Engineer: What is the target?

Analyst: A DUF6884 domain-containing protein from Croceibacterium atlanticum, possibly just one domain of it. The site is largely helical, with loops around it, and mixes nonpolar and polar side chains. Every structure and binding outcome here is computed, not measured.

Engineer: The target sequence is: MNVWFHFDLTGDPIEAPAARRIPTSPVKPSSPIRDVSDWSGALALISCTKAKLSKSAPARDLYSSPAFQMKRQLAERAGASWVVLSAKHGLLQPDDVVEPYDETLTTMGVTARKAWARNVLPTLIPLAREAGHVVCLAGQRYIEFLVQPMTEAGVSVSQPLKGLRQGEQLAWLTQHQ

The starting binder, a 78-residue minibinder, is: DEEEKIKELKKKFKIFIKMFFENDDDDDDAAAKGGDDDDDEVEAGLKELIKMYPNEEDREELIKEFMQFFKEIKKKRR

Predicted structure:
């Protein structure tokens, strides 16, 4: 009954020490990283979800999906900061207050998704470089045009959910709760 | 020990089922669009969860029991 209650995290960003700029994997990593102990100081990318509160809220609270909240909690417990990849708003910090919306990348063609990524990258790249390591907990349509620019900027990028079926991704999240 | 592991597995499976029914992540191509058969996707996830249970000889029977539990929950949601 209490399975959805792990939302007592304060959500304050965890500042990486300045010495954490050392990239750990500059070449594209294709295998999932299953040990979250390597996420300390990293930046996690979490995609938005359809289920949202019916009124304006900080991004940390706007997305009511259990999977979203579990990804957030996992990043926070592992010592990572996190941001939301929003189809409407681009990159959102956890405390950014926004109105609920219905836009989704799933209905965009490739040209629109590339344009979305171009608008996100100017904000994303400095954050990614500061962290040195980015963990992608977002779907491929959100990150497909973000990964290469981040690796070209010297950022280590991990994709722990890549290649897993829907049920396997949810099981992976459950195992790490 | 074994009873404790089964209790933990049941708890995690209930969490997993709730996430599966409430999963609305905006587009993820891992399951190519949320598989045509919920039973297949749930079973795939259960096969990963059950690896935390050390007794491999019991896994097939446990999978059957847990899938039956999922199917009963699915009936109640209709």
């Amino acid at each position: 009954m209490n399975v959805w209650f792990h939302f007592d995290l304060t959500g304050d960003p965890i500042e990486a020490p300045a010495a954490r700029r050392i990239p750990t994997s500059p070449v594209k990593p294709s295998s999932p990283i299953r040990d979250v102990s390597d996420w300390s100081g990293a930046l996690a990318l979490i995609s938005c979800t359809k289920a949202k509160l019916s009124k304006s809220a900080p991004a940390r609270d706007l997305y009511s999906s259990p999977a979203f909240q579990m990804k957030r909690q996992l990043a926070e417990r592992a010592g990572a900061s996190w941001v939301v990849l929003s189809a409407k708003h681009g990159l959102l910090q956890p405390d950014d207050v926004v109105e609920p919306y219905d836009e989704t990348l799933t209905t965009m063609g490739v040209t629109a998704r590339k344009a979305w990524a171009r608008n996100v990258l100017p904000t994303l790249i400095p954050l990614a470089r500061e962290a040195g390591h980015v963990v992608c907990l977002a779907g491929q349509r959100y990150i497909e045009f973000l990964v290469q620019p981040m690796t070209e900027a010297g950022v280590s990028v991990s994709q722990p959910l890549k290649g897993l079926r829907q049920g396997e991704q949810l099981a992976w999240l459950t195992q790490h709760q | 020990d074994e009873e404790e592991k089964i209790k933990e597995l049941k708890k995690k499976f209930k969490i997993f089922i709730k996430m599966f029914f409430e999963n609305d992540d905006d587009d993820d191509d891992a399951a190519a669009k949320g598989g045509d058969d919920d039973d297949d996707e749930v079973e795939a996830g259960l096969k990963e969860l059950i690896k935390m249970y050390p007794n491999e000889e019991d896994r097939e029977e446990l999978i059957k029991e847990f899938m039956q539990f999922f199917k009963e929950i699915k009936k109640k949601r209709r």

How do they meet?

Analyst: In the model, the binder's first helix lays Phe16, Met19 and Phe20 around target Leu170. An aspartate-rich binder loop reaches target Cys48 and Lys50, and the third helix runs along target Arg165 to Gln175. Each mutant is built on and compared with the reference, the best design so far.

Engineer: Are Asp27→Thr and Glu48→Thr deleterious to binding?

Analyst: No, they are predicted to be neutral, so the reference stands. Binder position 27 only grazes the target either way. Thr48, in the third helix, removes a negative charge near target Glu168, meets Ala171 and keeps the backbone hydrogen bond to Gln175. But the binder moves and its Asp26 lets go of target Cys48, which may cancel any gain.

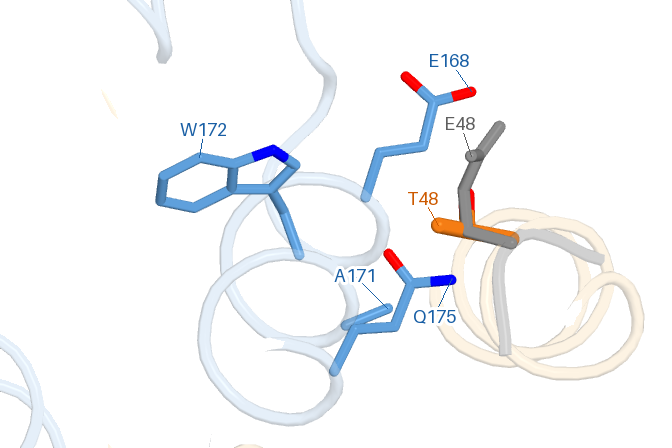
Glu48→Thr near target Glu168, Ala171 and Gln175, with the old side chain gray, the new one orange and target residues blue. In every panel, a dashed line is a polar contact in that particular model; only those that persist from model to model count as bonds in the text.

Engineer: What happens to binding if we go with Ile15→Leu and Glu41→Leu?

Analyst: Predicted binding gets weaker. Leu15, in the first helix, keeps target Thr174 and adds Met70. Glu41 makes a salt bridge with target Arg165 and hydrogen bonds to the backbone of Gln166 and Gly167, which leucine's side chain cannot do. Losing those bonds is the likelier cost, even though binder Asp36 picks up Arg165.

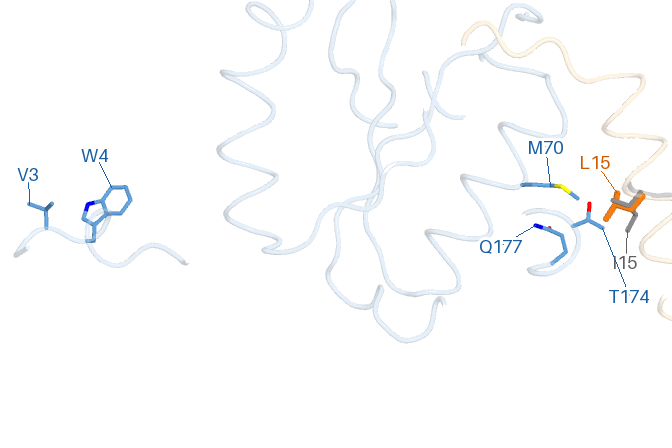
Ile15→Leu with target Met70 and Thr174.

Engineer: Indicate whether Glu22→Ile, Asn23→Tyr and Asp26→Leu raise, lower or preserve binding.

Analyst: They lower it in the prediction. Ile22 still touches target Pro66, while Tyr23 trades target Leu170 for Gln166. Leu26 gives up the aspartate's hydrogen bonds to target Cys48, Thr104 and Tyr142, and binder Asp24 loses its bonds to target Lys50 and Ser65. The loop's polar attachment seems to come undone.

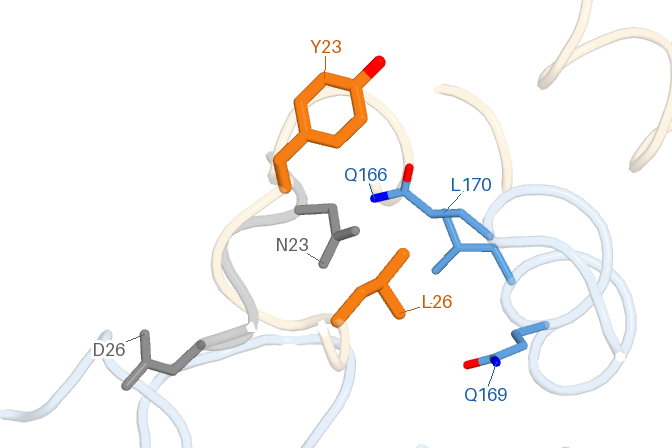
Asp26→Leu and Asn23→Tyr with target Gln166, Gln169 and Leu170.

Engineer: I'd welcome your opinion on whether Lys12→Asn, Phe20→Ser and Asp24→Trp push affinity up or down.

Analyst: Down, as modelled. Asn12 stays against target Thr174 but lacks lysine's hydrogen bond to its backbone. Little Ser20 hardly reaches target Leu170, which phenylalanine covers. Trp24 abandons hydrogen bonds to target Lys50, Ala51 and Ser65 to lie by Gln166, Gly167 and Leu170. Either lost nonpolar cover or the displaced loop could be responsible.

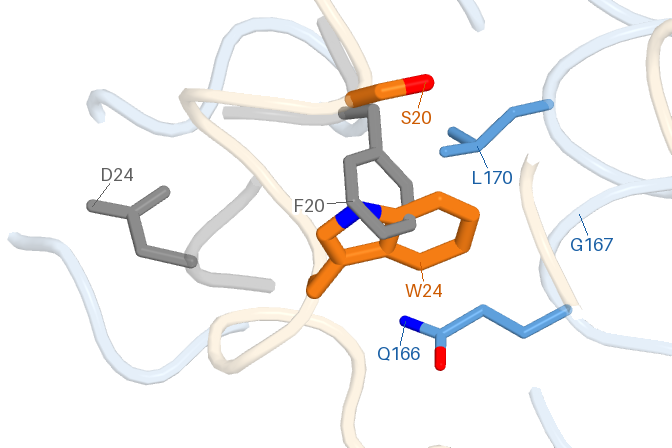
Asp24→Trp and Phe20→Ser with target Gln166, Gly167 and Leu170.

Engineer: If Lys18→Phe and Glu41→Trp were adopted, would they be worth keeping?

Analyst: No, predicted binding declines sharply, and the binder has no reliable placement from which to read new contacts. Lys18 only brushes target Pro66, whereas Glu41 hydrogen-bonds to the target backbone. A bulky indole in that polar spot is the more plausible culprit, though the pair isn't separated.

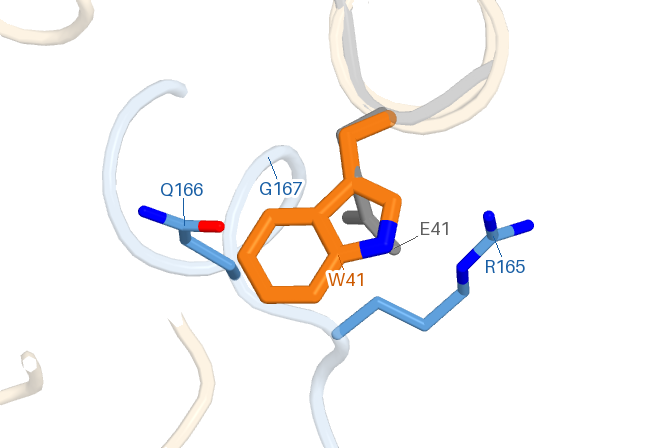
Glu41→Trp overlaid on the reference pose, with target Arg165, Gln166 and Gly167.

Engineer: Are Phe16→Glu, Phe20→Lys and Ala30→Gly deleterious?

Analyst: Yes, severely so in the prediction, which settles on no trustworthy complex. The two phenylalanines cover target Gly167, Leu170 and Ala171, and charged replacements would be costly to bury there. Binder Ala30 has no lasting target contact, but glycine could loosen the second helix.

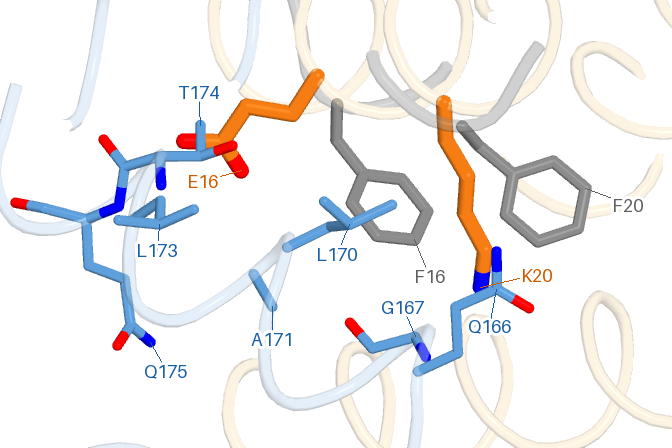
Phe16→Glu and Phe20→Lys overlaid on the reference pose, with target Gly167, Leu170 and Ala171.

Engineer: What happens with Phe16→Thr and Glu22→Asn?

Analyst: Computed binding gets much weaker. Thr16 retains target Leu170 and Ala171 and hydrogen-bonds to Thr174, but misses Gly167. Asn22 drifts off target Pro66, and binder Leu49 loses target Thr174. The new hydrogen bond apparently cannot replace the ring's broad contact.

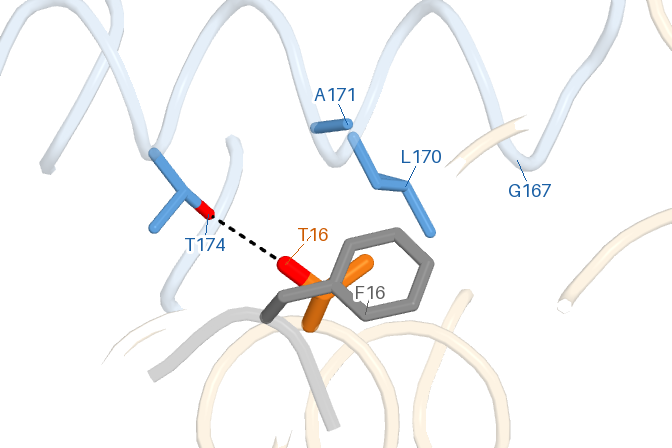
Phe16→Thr with target Gly167, Leu170, Ala171 and Thr174.

Engineer: Do Phe16→His and Asp29→Thr raise, lower or preserve binding?

Analyst: They are expected to lower it. His16 keeps target Gly167 and Ala171 but loses Leu170, while binder position 29 merely skims the target before and after. That suggests a smaller, more polar ring suits this patch less well.

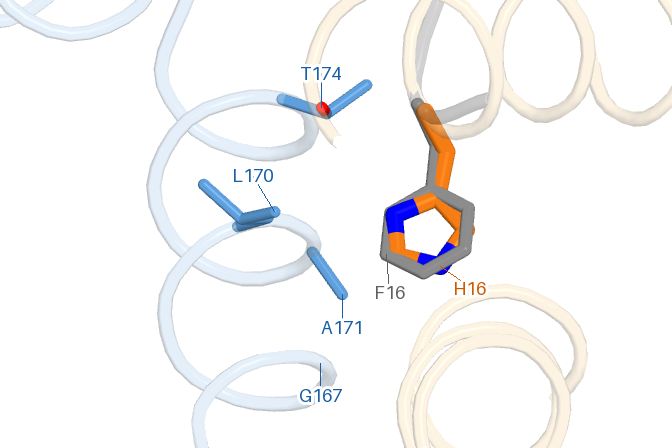
Phe16→His with target Gly167, Leu170 and Ala171.

Engineer: Would Lys12→Asn and Glu41→Gln push affinity up or down?

Analyst: Up, by the prediction, and this mutant becomes the reference. Asn12 exchanges the hydrogen bond to target Thr174 for one to Gln177. Gln41 gives up the salt bridge, but its amide still bonds to the backbone of target Gln166 and Gly167, and binder Asp36 takes over Arg165. Binder Lys18 and Met19 also settle against target Pro66. Position 41 seems to need hydrogen bonding more than charge, though neither substitution earns sole credit.

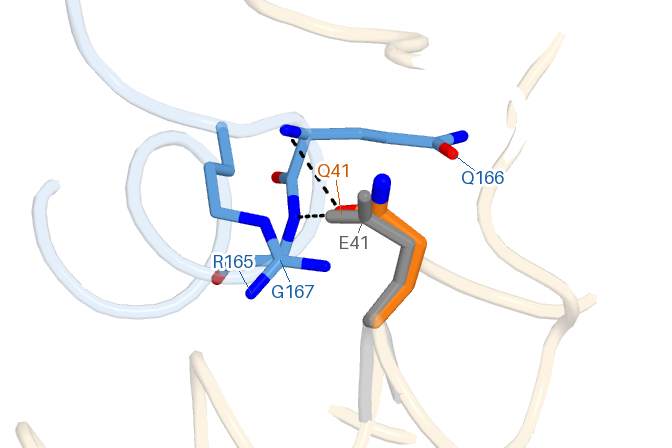
Glu41→Gln with target Arg165, Gln166 and Gly167.

Engineer: Would Glu22→Trp, Asp24→His and Asp25→Arg be worth keeping?

Analyst: No, modelled binding declines. Trp22 spreads from target Pro66 onto Ala51, Ser64 and Ser65. However, His24 loses the hydrogen bonds to target Lys50 and Ala51, and Arg25 forfeits a salt bridge with target Lys71, turning to Thr10. Binder Lys18 and Met19 also leave Pro66. These losses probably outweigh tryptophan's extra surface.

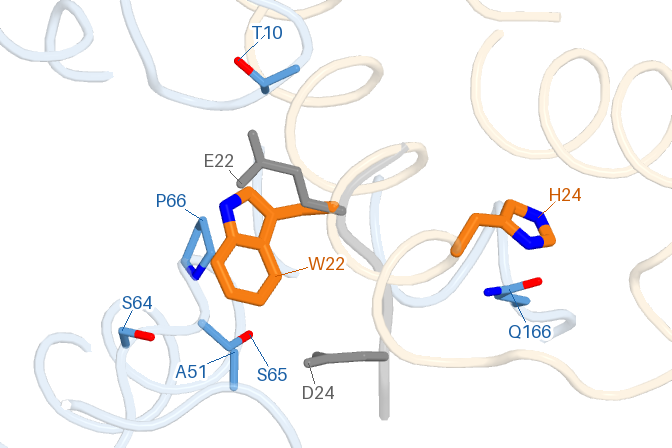
Glu22→Trp and Asp24→His with target Ala51, Ser65, Pro66 and Gln166.

Engineer: Are Glu22→Asn, Asp36→Glu and Asp40→Glu deleterious?

Analyst: No, they look neutral in the prediction and aren't adopted. Asn22 stays against target Pro66, Glu36 preserves the salt bridge with target Arg165, and position 40 remains at that arginine's fringe. Asn22 being tolerated here points further toward Phe16→Thr as the cause of the earlier large loss.

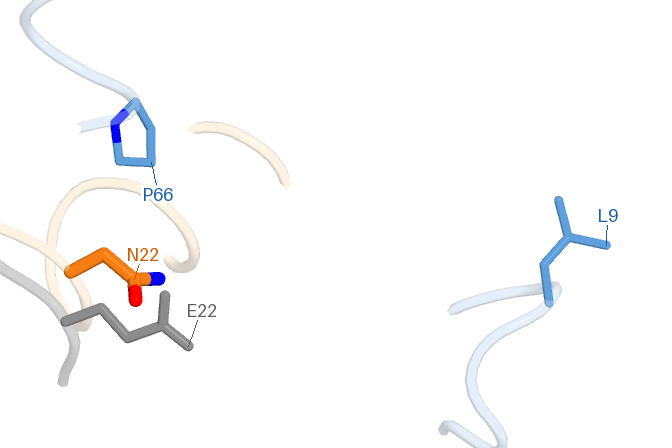
Glu22→Asn with target Leu9 and Pro66.

Engineer: What happens if we go with Phe16→Trp, Asp36→Ser and Phe66→Leu?

Analyst: Predicted binding falls steeply. Trp16 touches target Gly167 and Leu170 but loses Ala171, and binder Asn12 and Ile15 come away from target Thr174, as though the larger ring pries the first helix off. Ser36 also drops the salt bridge to target Arg165, and Leu66, in the fourth helix, loses a faint contact with target Val3.

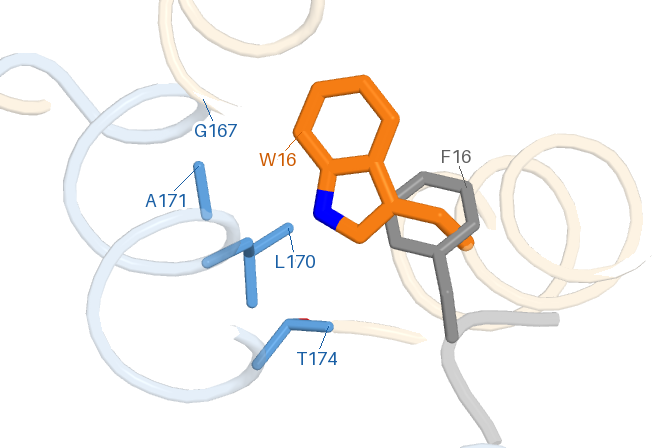
Phe16→Trp with target Gly167, Leu170, Ala171 and Thr174.

Engineer: Indicate whether Lys18→Thr, Met19→Trp and Glu22→Phe raise, lower or preserve binding.

Analyst: They lower predicted binding greatly, leaving no dependable bound arrangement. All three original residues touch target Pro66, and Met19 also nestles among Ala67, Met70, Leu170 and Thr174. Tryptophan may be too large for that space, but the other substitutions could contribute.

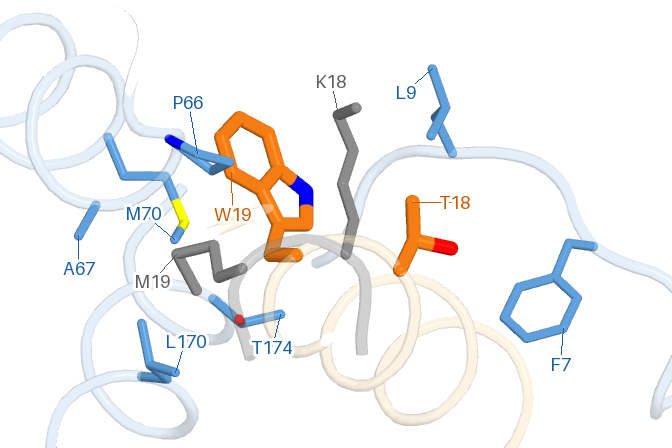
Met19→Trp and Lys18→Thr with target Pro66, Ala67, Met70 and Leu170.

Engineer: What's your opinion on Ile17→Leu, Lys18→Phe and Met19→Leu: affinity up or down?

Analyst: Up, as computed, so this is the new reference. Binder position 17 stays clear of the target. Phe18 keeps target Pro66 and adds Ala19. Leu19 occupies methionine's nonpolar niche, trading target Thr174 for Leu173. Binder Asn12 loses its hydrogen bond and Asp36 its salt bridge, so a better hydrophobic fit is a reasonable explanation for the group's gain. Phe18's presence here also strengthens the earlier suspicion of Trp41.

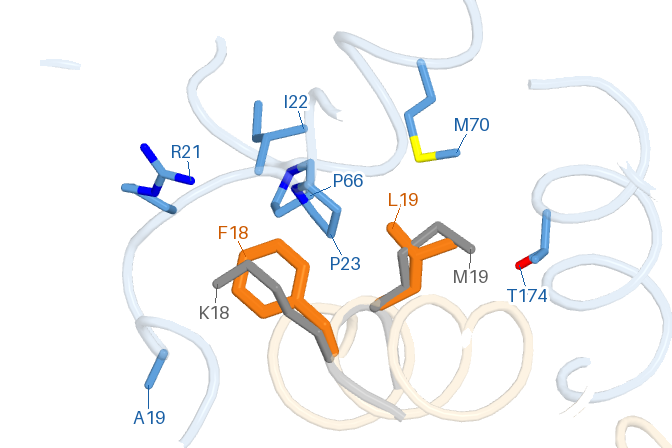
Met19→Leu and Lys18→Phe with target Ala19, Pro66 and Met70.

Engineer: If Phe18→Met and Leu19→Asp were adopted, would they be worth keeping?

Analyst: No, predicted binding drops heavily, and the binder takes a different orientation. Met18 holds neither target Ala19 nor Pro66. Asp19 leaves leucine's whole niche and just grazes target Ser65, presumably because a carboxylate is poorly accommodated among nonpolar side chains.

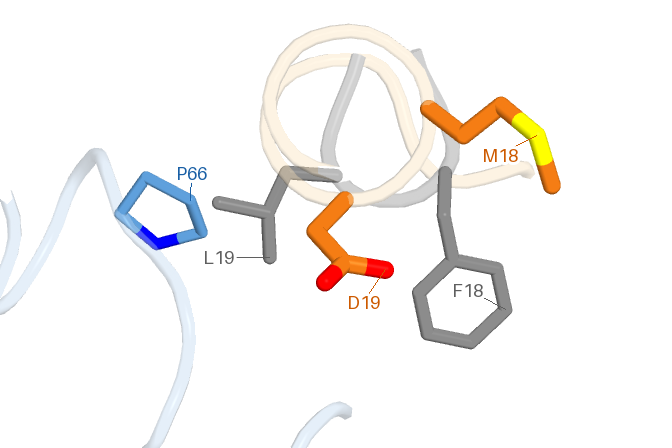
Leu19→Asp and Phe18→Met with target Pro66.

Engineer: Are Phe18→Arg and Phe20→Leu deleterious?

Analyst: Yes, according to the prediction. Arg18 loses the ring's contacts with target Ala19 and Pro66. Leu20 still covers target Leu170 and adds Gln166, and binder Ala32 gains a backbone hydrogen bond to that glutamine. The missing ring at 18 is therefore the more evident cost, though Leu20 isn't cleared.

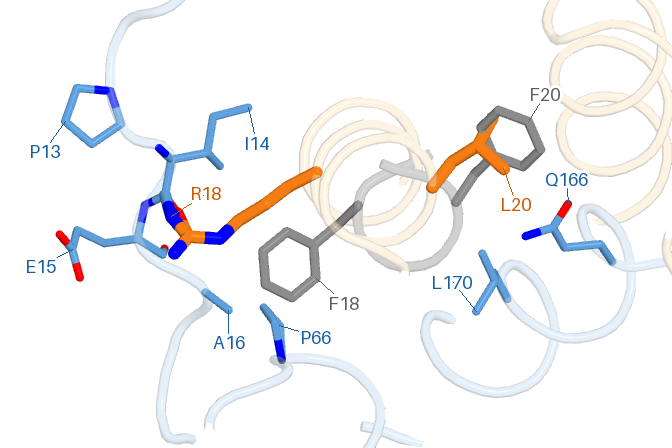
Phe18→Arg and Phe20→Leu with target Pro66, Gln166 and Leu170.

Engineer: What happens with Lys14→Asn and Asn23→Glu?

Analyst: Predicted binding is roughly unchanged, and the reference stays. Asn14 loses lysine's contact with target Trp4, Glu23 has only a slight touch on target Leu170, and binder Ala44 regains target Arg165. The weakened contacts appear to be peripheral.

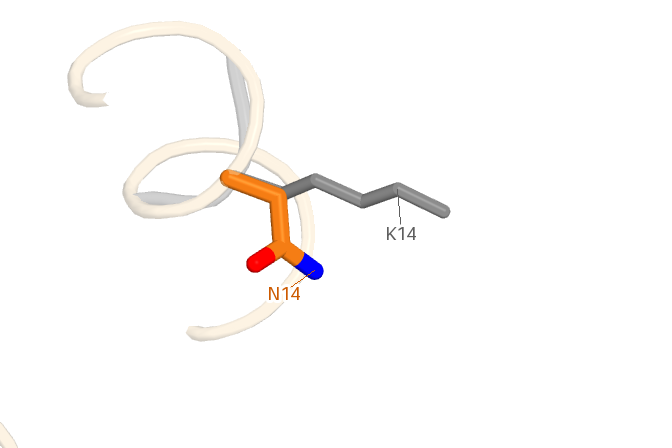
Lys14→Asn, with no target residue near enough to be drawn.

Engineer: Do Lys14→Arg and Phe18→Tyr raise, lower or preserve binding?

Analyst: They preserve it in the model, without displacing the reference. Arg14 rests on target Phe7 instead of Trp4. Tyr18 loses target Ala19 but keeps a ring against Pro66, which may be enough. Binder Asp36 recovers its salt bridge with target Arg165, with no clear net benefit.

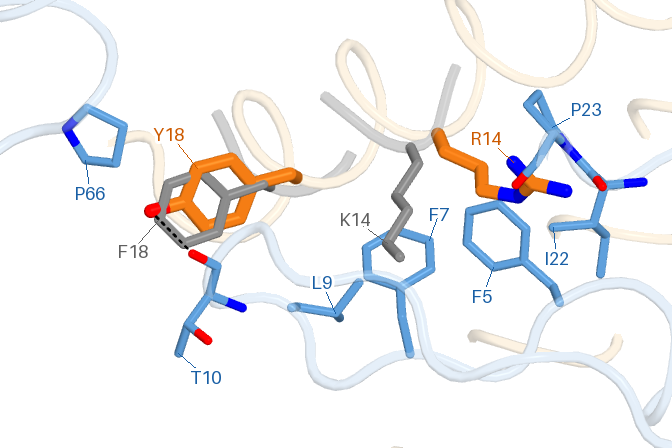
Phe18→Tyr and Lys14→Arg with target Phe7 and Pro66.

Engineer: Which design is best overall?

Analyst: The reference carrying Lys12→Asn, Ile17→Leu, Lys18→Phe, Met19→Leu and Glu41→Gln. It is predicted to bind far better than the starting design, with a confidently modelled interface. Its sequence is: DEEEKIKELKKNFKIFLFLFFENDDDDDDAAAKGGDDDDDQVEAGLKELIKMYPNEEDREELIKEFMQFFKEIKKKRR

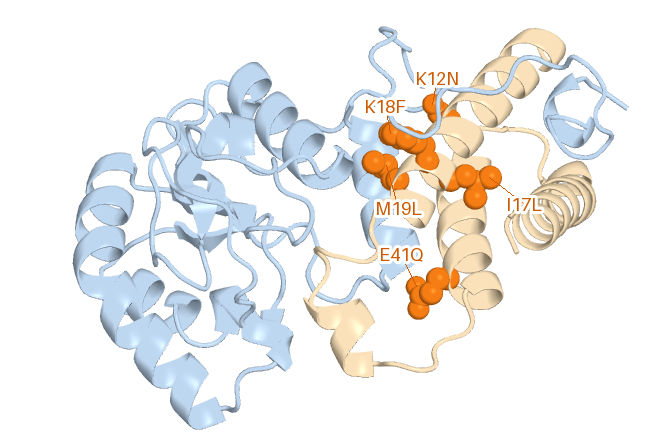
The whole final complex, target pale blue and binder pale orange, with side chains that differ from the start as orange spheres.

Engineer: So what does this target want from a binder?

Analyst: The predictions favor a well-fitted nonpolar face on the first helix, although substitutions came in groups, so individual preferences are inferred. Binder position 16 suits phenylalanine, the only residue tried that spans target Gly167, Leu170 and Ala171. Position 19 suits leucine or methionine, lodged among target Pro66, Ala67, Met70 and Leu170. Position 18 favors phenylalanine or tyrosine against Pro66, and Phe20 is best left covering Leu170.

On the third helix, they favor a polar side chain at 41, such as glutamine, bonding to the backbone of target Gln166 and Gly167. Binder Leu49, never varied, covers target Ala171, Thr174 and Gln175. A salt bridge to target Arg165 seems optional, and binder positions 14, 22 and 23 tolerate some polar swaps.

The predictions argue against charge at binder positions 16, 19 and 20, tryptophan at 16, 19 or 41, smaller polar residues at 16, leucine at 41, and bulky replacements for the loop aspartates at 24 to 26.